Designing a minibinder against a SnoaL-like protein

The starting design is a 66-residue, three-helix minibinder set against a SnoaL-like domain-containing protein from Actinomycetes.

Target sequence: MNDSDAIVATALDYFEGWYDADLARVDRALHPQLAKRHAARVSGHDPGVTTKERLLELVRGGGGAEDKTQDPIEVAVVDIHHDIAAAVVRSAQYREYLHLLRTADGRWEIVNAFWQFTDPDQALPE

Starting binder: VSLRRLNRRIIYLYSAADTSSDPAEIVRQARAVLAELRASKEDHPRQIALAERLLDRAEERLRRAR

This is the structural model for those sequences.
């Protein structure tokens, strides 16, 4: 499997795992020091940061499964440089910009995720 | 308010709860989501459990800030 395919596989483990409430898939896709930052536009609030632990808690509770649809998940690998990579993931509900790190055993793990709902007004309070 | 919209509010609040500069606002919003879930005719036990955990953490953070 070439690096591009391995990065796509990690991104799909993350997104499909999220929608399927598959804790093992999400867990292996994420670096232990994941920083997942939401680009929220809410008066008086800064974008929040979610840790791997908190994201896995959401997965266990089925947070992603509630919005699962038949719409495709699209992954675009933007750049690969030795041990680092950038990718974009698009689904019906999310747009996410990912930074990935090659692991010592040759897999890829997500270290940063910067994301927004595709319709940001649907989730936020007034 | 639809379950989908409430679920997305939970996802948003999880992204903000540990790092927000305004933990009292997170508590207020978590309580509002939980109240709406509990008022629903349909039972939503998984979303209620998530909202309860979120609220507990936000309240603990607020106590530590004071």
């Amino acid at each position: 499997m070439n690096d591009s395919d391995a990065i796509v596989a990690t991104a799909l483990d993350y997104f499909e795992g999220w929608y399927d409430a598959d804790l093992a898939r999400v867990d292996r896709a994420l670096h232990p020091q994941l920083a997942k930052r939401h680009a929220a536009r809410v008066s008086g609030h800064d974008p929040g940061v979610t840790t791997k632990e908190r994201l896995l808690e959401l997965v266990r509770g089925g947070g992603g499964a509630e919005d699962k649809t038949q719409d495709p998940i699209e992954v675009a690998v933007v750049d690969i440089h030795h041990d680092i990579a950038a990718a974009v993931v698009r689904s019906a509900q999310y747009r996410e910009y990912l930074h990935l790190l090659r692991t010592a055993d040759g897999r890829w793990e997500i270290v940063n995720a910067f994301w927004q709902f595709t319709d940001p007004d649907q989730a936020l309070p007034e | 308010v639809s379950l989908r919209r409430l679920n997305r509010r939970i996802i948003y609040l999880y992204s903000a709860a540990d790092t927000s500069s305004d933990p009292a606002e997170i508590v207020r919003q978590a309580r509002a989501v939980l109240a709406e879930l509990r008022a629903s005719k349909e039972d939503h036990p998984r979303q209620i459990a998530l909202a309860e955990r979120l609220l507990d953490r936000a309240e603990e953070r607020l106590r530590r800030a004071r």

The binder's first helix makes most of the contacts. Its Ile11 rests against target Trp18, Trp115 and Phe117, its Ser15 forms a backbone hydrogen bond with target Val49, and its Arg4 and Arg8 pair with target Asp67. The third helix lies along the target helix bearing Arg54, Glu57 and Leu58. All structures and binding outcomes here come from computation, not measurement. Each design is compared with the parent sequence, the best one so far, and every mutation is in the binder.

1. What does Q47K do in the third helix? It is predicted to impair binding. Gln47 only grazes target Glu66, whereas lysine lies against it and hydrogen-bonds to the backbone of target Gly62. However, binder Tyr14 loses its hydrogen bond to target Glu57, which may outweigh the gain. The parent sequence stays.

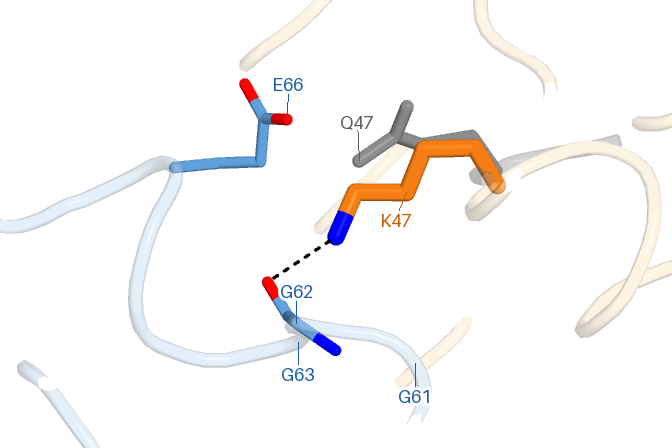
Q47K near target Gly62 and Glu66, with the old side chain in gray, the new one in orange and target residues in blue. Dashes in these pictures mark polar contacts in a single prediction; the discussion ignores those that don't recur across predictions.

2. How does R8I+R9W fare in the first helix? This design is inferior by the score and is dropped. Trp9 gains contact with target Pro125, and Ile8 still meets target Phe117 but cannot keep arginine's salt bridge to Asp67. Binder Tyr14 again loses its hydrogen bond. The lost polar contacts may matter, though neither mutation can be blamed separately.

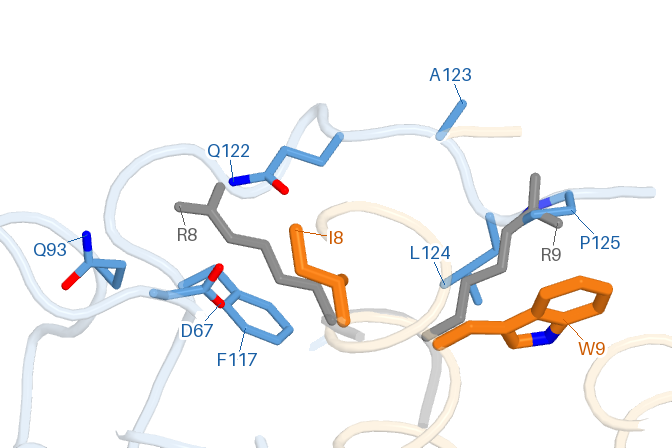
R8I+R9W with target Asp67, Phe117 and Pro125.

3. What follows from N7Q+R57Q? The pair is predicted to be very harmful and is not kept. Gln7 retains the hydrogen bond to the backbone of target Gly63 but leaves Glu66. Neutral Gln57 hydrogen-bonds to target Arg54, relieving a close approach of like charges but giving up the salt bridge to Glu57. Binder Tyr14 also parts from that glutamate, so reduced contact with the two acids is a plausible cause.

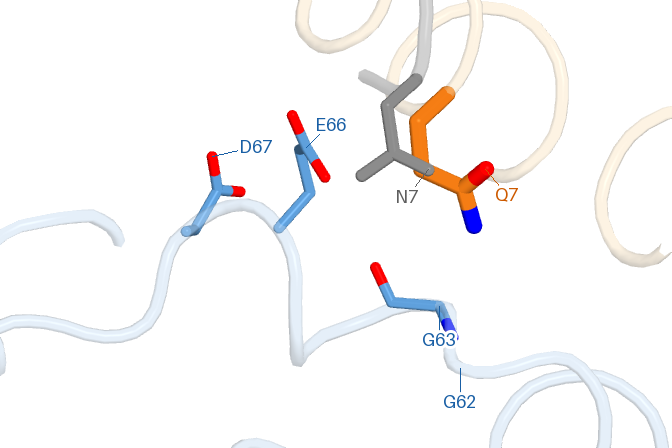
N7Q beside target Gly63, Glu66 and Asp67.

4. What is the effect of R5G+L50V? Binding is predicted to suffer, so the parent sequence stands. Glycine loses Arg5's hydrogen bond to the backbone of target Gln122 and generally destabilizes helices. Leu50 touches target Leu58 and Gly61, but the shorter valine reaches only Gly61. Binder Gln47 gains a hydrogen bond to target Glu66, while binder Arg53 loses its salt bridge. Either mutation could be responsible.

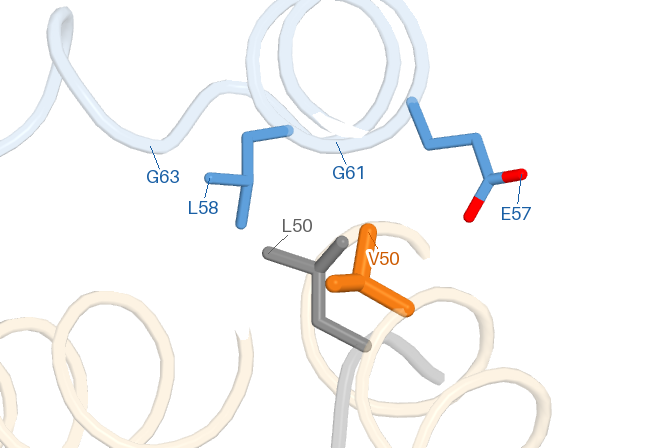
L50V facing target Glu57, Leu58 and Gly61.

5. How about R53A in the third helix? It is predicted to be harmless, with no real gain, and is not adopted. Arg53 forms a salt bridge with target Glu57, while alanine makes no lasting contact. The bridge seems dispensable, perhaps because binder Arg57 pairs with the same glutamate.

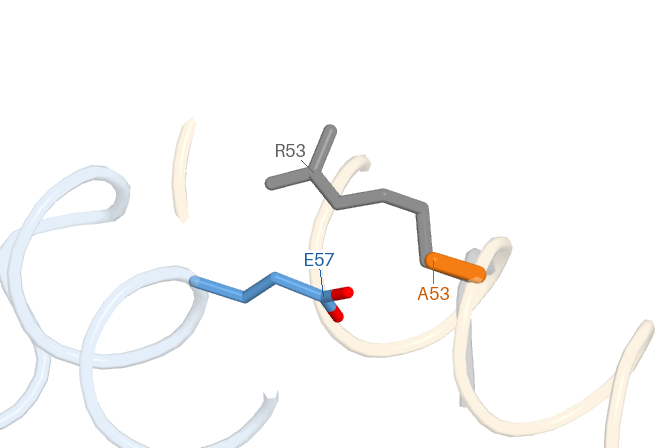
R53A opposite target Glu57.

6. What happens with R9F+I10W? The design is far inferior by the score and is discarded. In the parent sequence, Arg9 only brushes target Ala123, and Ile10 target Leu58. With two aromatic rings in their place, the binder cannot be positioned reliably. Crowding is conceivable, but there are no dependable contacts to explain the result.

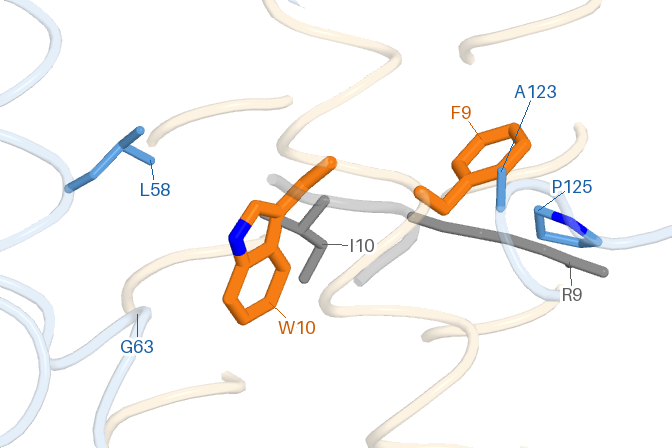
R9F+I10W with target Leu58, Gly63, Ala123 and Pro125.

7. Where does Y14H+S15T lead? It is predicted to be harmful and is left behind. His14 keeps contact with target Leu58 but trades tyrosine's hydrogen bond to Glu57 for one to the backbone of Arg54. At position 15, the backbone hydrogen bond moves from target Val49 to Thr50. Threonine also meets target Trp115, which binder Ile11 no longer touches, suggesting that its extra methyl group may disturb a close fit.

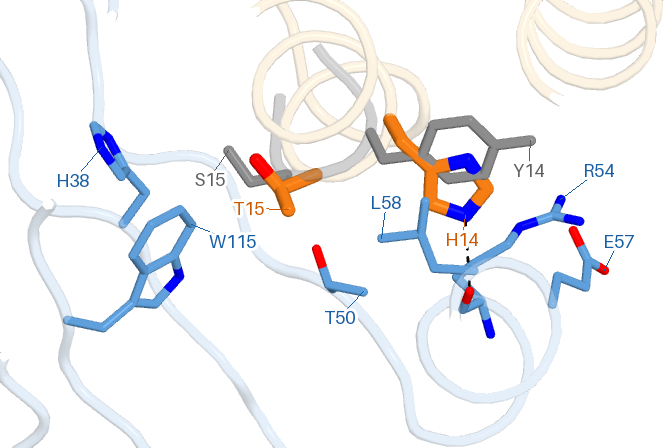
Y14H+S15T with target Thr50, Arg54, Glu57, Leu58 and Trp115.

8. What comes of T19S+E25K, in the first loop and second helix? The pair is predicted to improve binding and gives the new parent sequence. Ser19 loses threonine's hydrogen bond to the backbone of target Val49. Lys25 skims target Gly44 and His45, where glutamate had no lasting contact, and binder Tyr12 gains target Pro125. These small shifts explain little, although a positive charge may suit a target loop that includes Asp46.

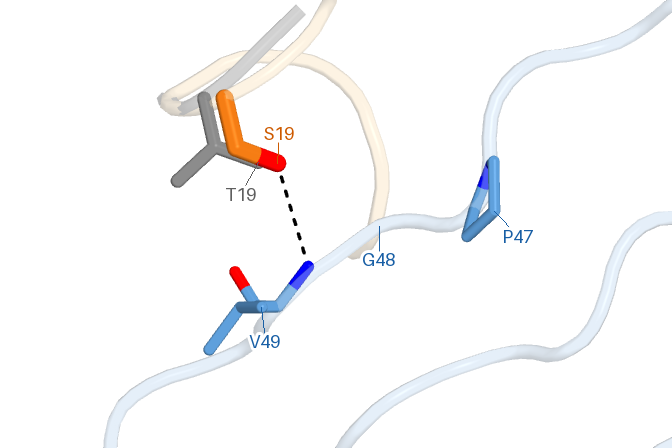
T19S next to target Pro47, Gly48 and Val49.

9. How does R8Y+R57K compare? It is predicted to impair binding severely and is set aside. Tyr8 touches more of the target, adding Gln93 and Gln122, but cannot form a salt bridge with Asp67. Binder Arg4 loses its bridge to that aspartate too, although binder Asn7 gains a hydrogen bond there. Lys57 remains near target Arg54 without pairing with Glu57. The wider contact apparently cannot make up for the lost charge pairs.

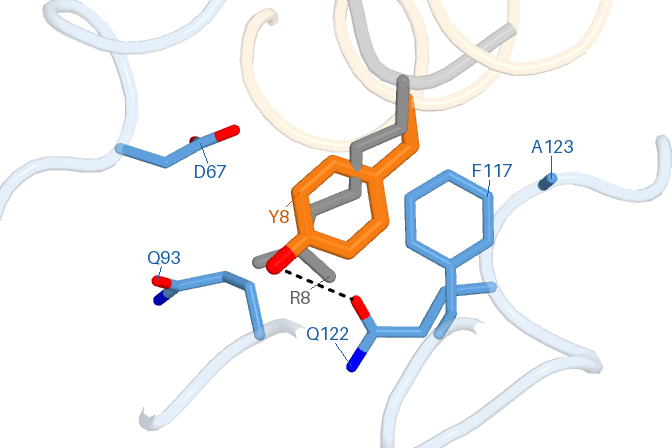
R8Y among target Asp67, Gln93, Phe117, Gln122 and Ala123.

10. What does S21P do in the first loop? Predicted binding is about unchanged, and the parent sequence stays. Proline, lacking both a hydroxyl and a backbone NH, loses serine's hydrogen bonds to target Asp46. Binder Tyr12 and Lys25 engage that aspartate instead, and binder Arg5 bonds to the backbone of target Leu124. Nonpolar contacts with target Leu124 and Pro125 are lost, so the changes seem to cancel.

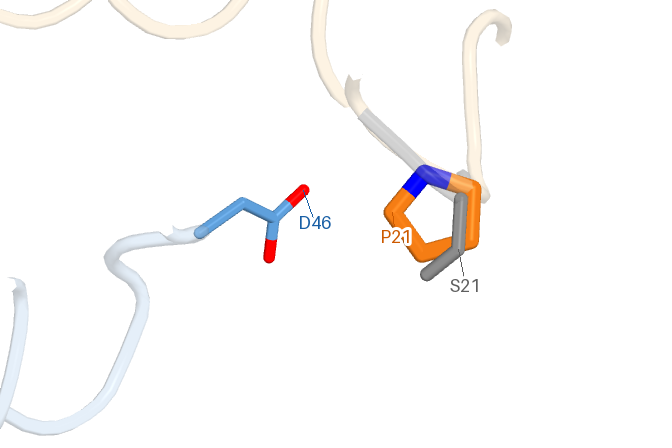
S21P beside target Asp46.

11. What about R9V? This mutation is predicted to be very harmful and is rejected. Arg9 now lies against Pro125 in the target's tail, which the short valine hardly reaches. Binder Tyr12 also loses that proline, and binder Ser15 loses its backbone bond to target Val49. A long, flexible, helix-favoring side chain may help seat the helix, consistent with the poorer designs carrying tryptophan or phenylalanine here.

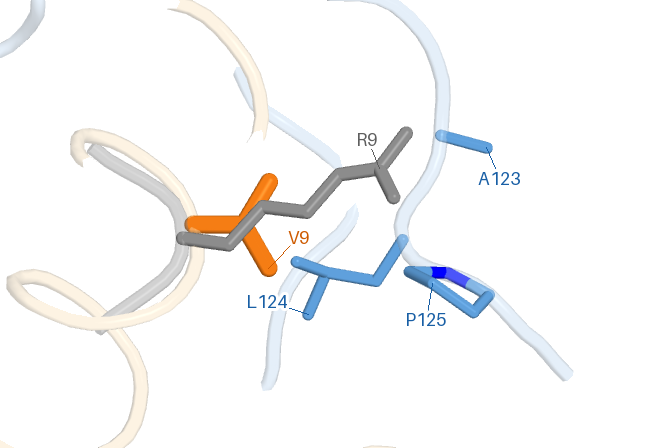
R9V near target Ala123, Leu124 and Pro125.

12. How does R57K fare alone? It is inferior by the score, so arginine stays. Lysine keeps both the salt bridge to target Glu57 and the contact with Arg54, leaving no clear local explanation. Farther away, binder Asn7, Tyr12 and Ser21 each lose a contact, suggesting a shifted pose. The penalty is smaller than in design 9, which implies that R8Y adds harm there.

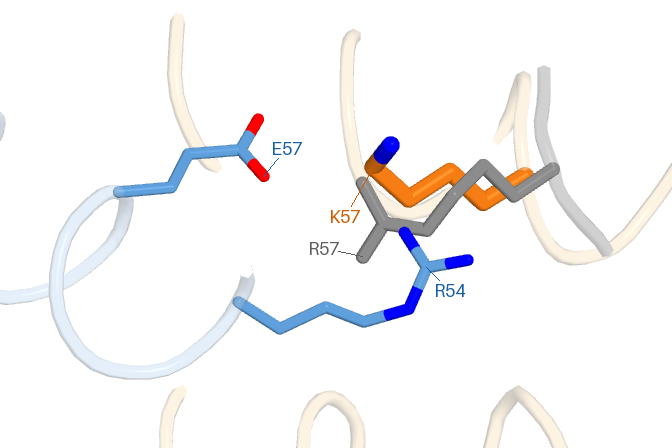
R57K with target Arg54 and Glu57.

13. What results from R5Y+R53A? The combination is predicted to impair binding and is not retained. Tyr5 skims the target's tail from Gln122 to Glu126, more widely than arginine but no more firmly. Ala53 gives up the salt bridge to target Glu57, and binder Gln29 loses target Pro125. Since R53A is harmless in an earlier parent sequence, tyrosine is the likelier cause.

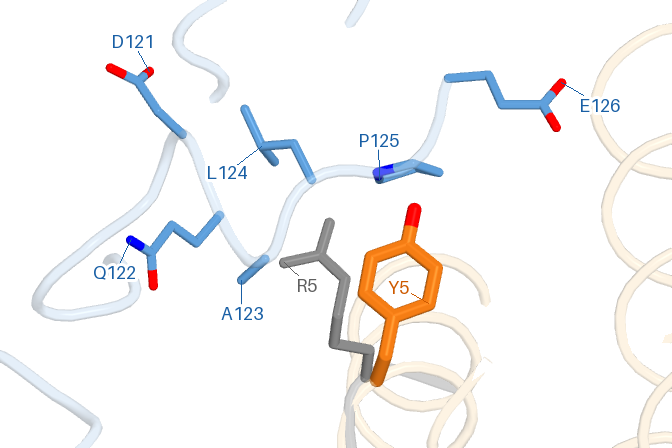
R5Y along the target's tail, from Asp121 to Glu126.

14. What happens when Y14L+Q29R+L50H alters all three helices? The design is far inferior by the score and goes no further. In the parent sequence, Tyr14 and Leu50 both cover target Glu57 and Leu58, while Gln29 meets target Pro125. The variant has no trustworthy placement, so its contacts are unknown. Disrupting the cover over Leu58 could be costly, but no single mutation can be held responsible.

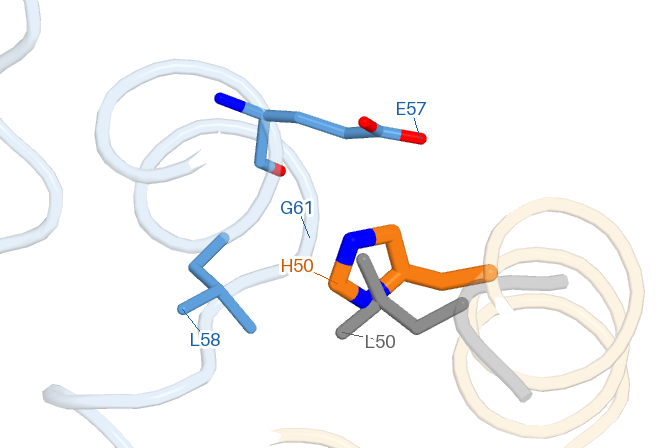
L50H near target Glu57, Leu58 and Gly61, with the variant laid onto the parent sequence's pose.

15. What does R5Y do by itself? It is predicted to be harmful, and Arg5 remains. Arginine only brushes target Gln122 and Ala123, while tyrosine settles against Pro125. Meanwhile binder Tyr12 loses target His45 and Pro125, and binder Arg4 loses its bridge to target Asp67. The new contact seems to displace existing ones, and the result supports the reading of design 13.

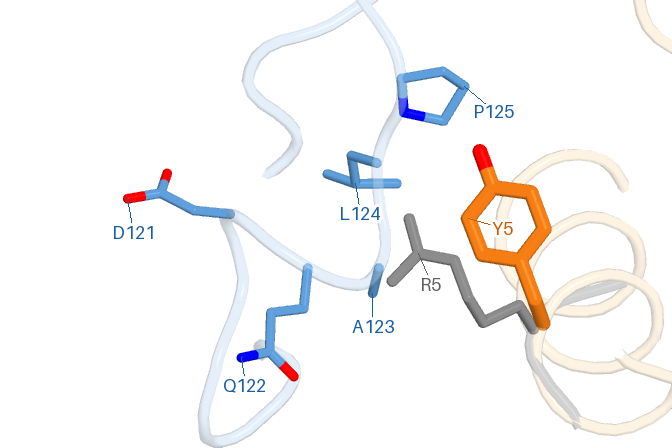
R5Y with target Gln122, Ala123 and Pro125.

16. How does Y12L fare in the first helix? It is predicted to be helpful and is carried into the parent sequence. Tyr12 touches target His38, His45, Leu124 and Pro125. Leucine keeps His38 and exchanges the others for Phe117 and Ala123. Although binder Ile11 loses target Phe117 and binder Gln29 loses target Pro125, a compact nonpolar side chain appears to fit better against the target's strands.

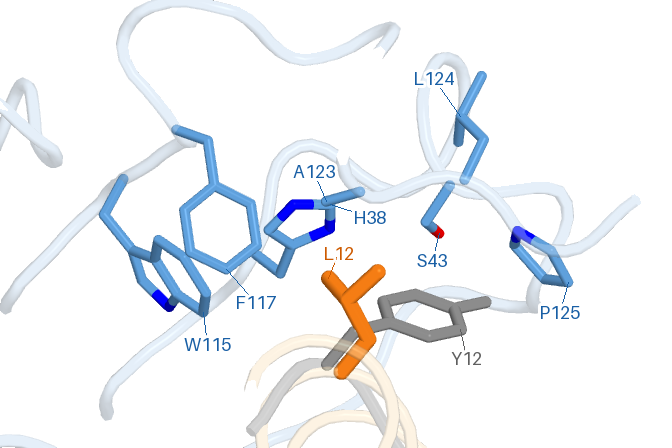
Y12L with target His38, Phe117, Ala123, Leu124 and Pro125.

17. What is the effect of L3I+A16I+S19T? This design is superior by the score, and all three mutations are kept. Ile3 touches target Glu66 as leucine does, and the restored Thr19 only grazes target Gly48 and Val49. Ile16 reaches target Val42 and His45, where alanine has no lasting contact. Binder Arg9 and Leu13 gain target Leu124, and binder Arg8 swaps its Asp67 bridge for a hydrogen bond to the backbone of target Asp119. Added nonpolar contact is a plausible cause, though no mutation is isolated.

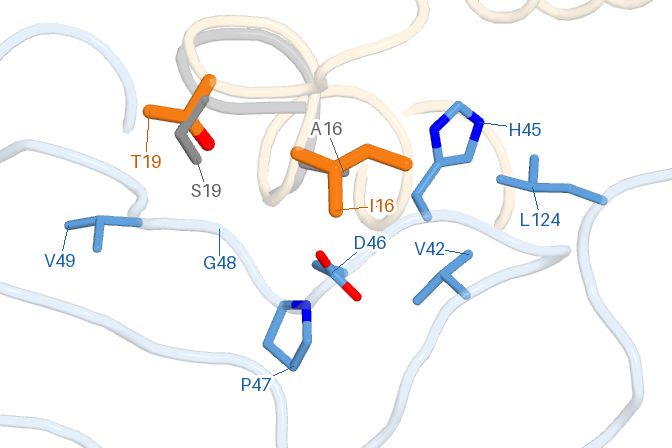
A16I+S19T with target Val42, His45, Gly48 and Val49.

Design 17 is the best overall, far superior to the start by the score and with a confidently predicted interface. It differs from the start by L3I+Y12L+A16I+E25K.

Final binder: VSIRRLNRRIILLYSIADTSSDPAKIVRQARAVLAELRASKEDHPRQIALAERLLDRAEERLRRAR

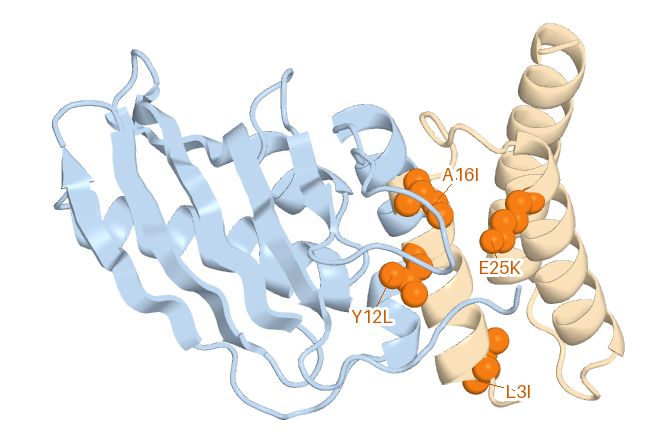
The final complex, with the target in pale blue, the binder in pale orange and side chains that differ from the start as orange spheres.

The predictions favor an aliphatic face on the binder's first helix: Ile11 against target Trp18 and Trp115, Leu12 against target His38 and Phe117, and Ile16 against target Val42 and His45. Of these, only Leu12 is supported by a single mutation. Binder Tyr14 and Leu50 cover target Leu58, while the small Ser15 and Asn7 hydrogen-bond to the target backbone at Val49 and Gly63.

Around this core, the predictions favor long, positive side chains. Binder Arg5, Arg9 and Arg57 each outperform a single replacement, and designs replacing Arg8 fare worse, although its bridge to target Asp67 is absent at the end. In the final model, binder Lys25 pairs with target Glu126 and binder Asp18 with target Arg54. Binder positions 19, 21 and 53 appear more tolerant.

The predictions argue against aromatic rings at binder positions 5, 8 and 9, valine at 9, and even lysine at 57. They also disfavor designs that shrink Tyr14 or replace Leu50, though those mutations appear only in combinations.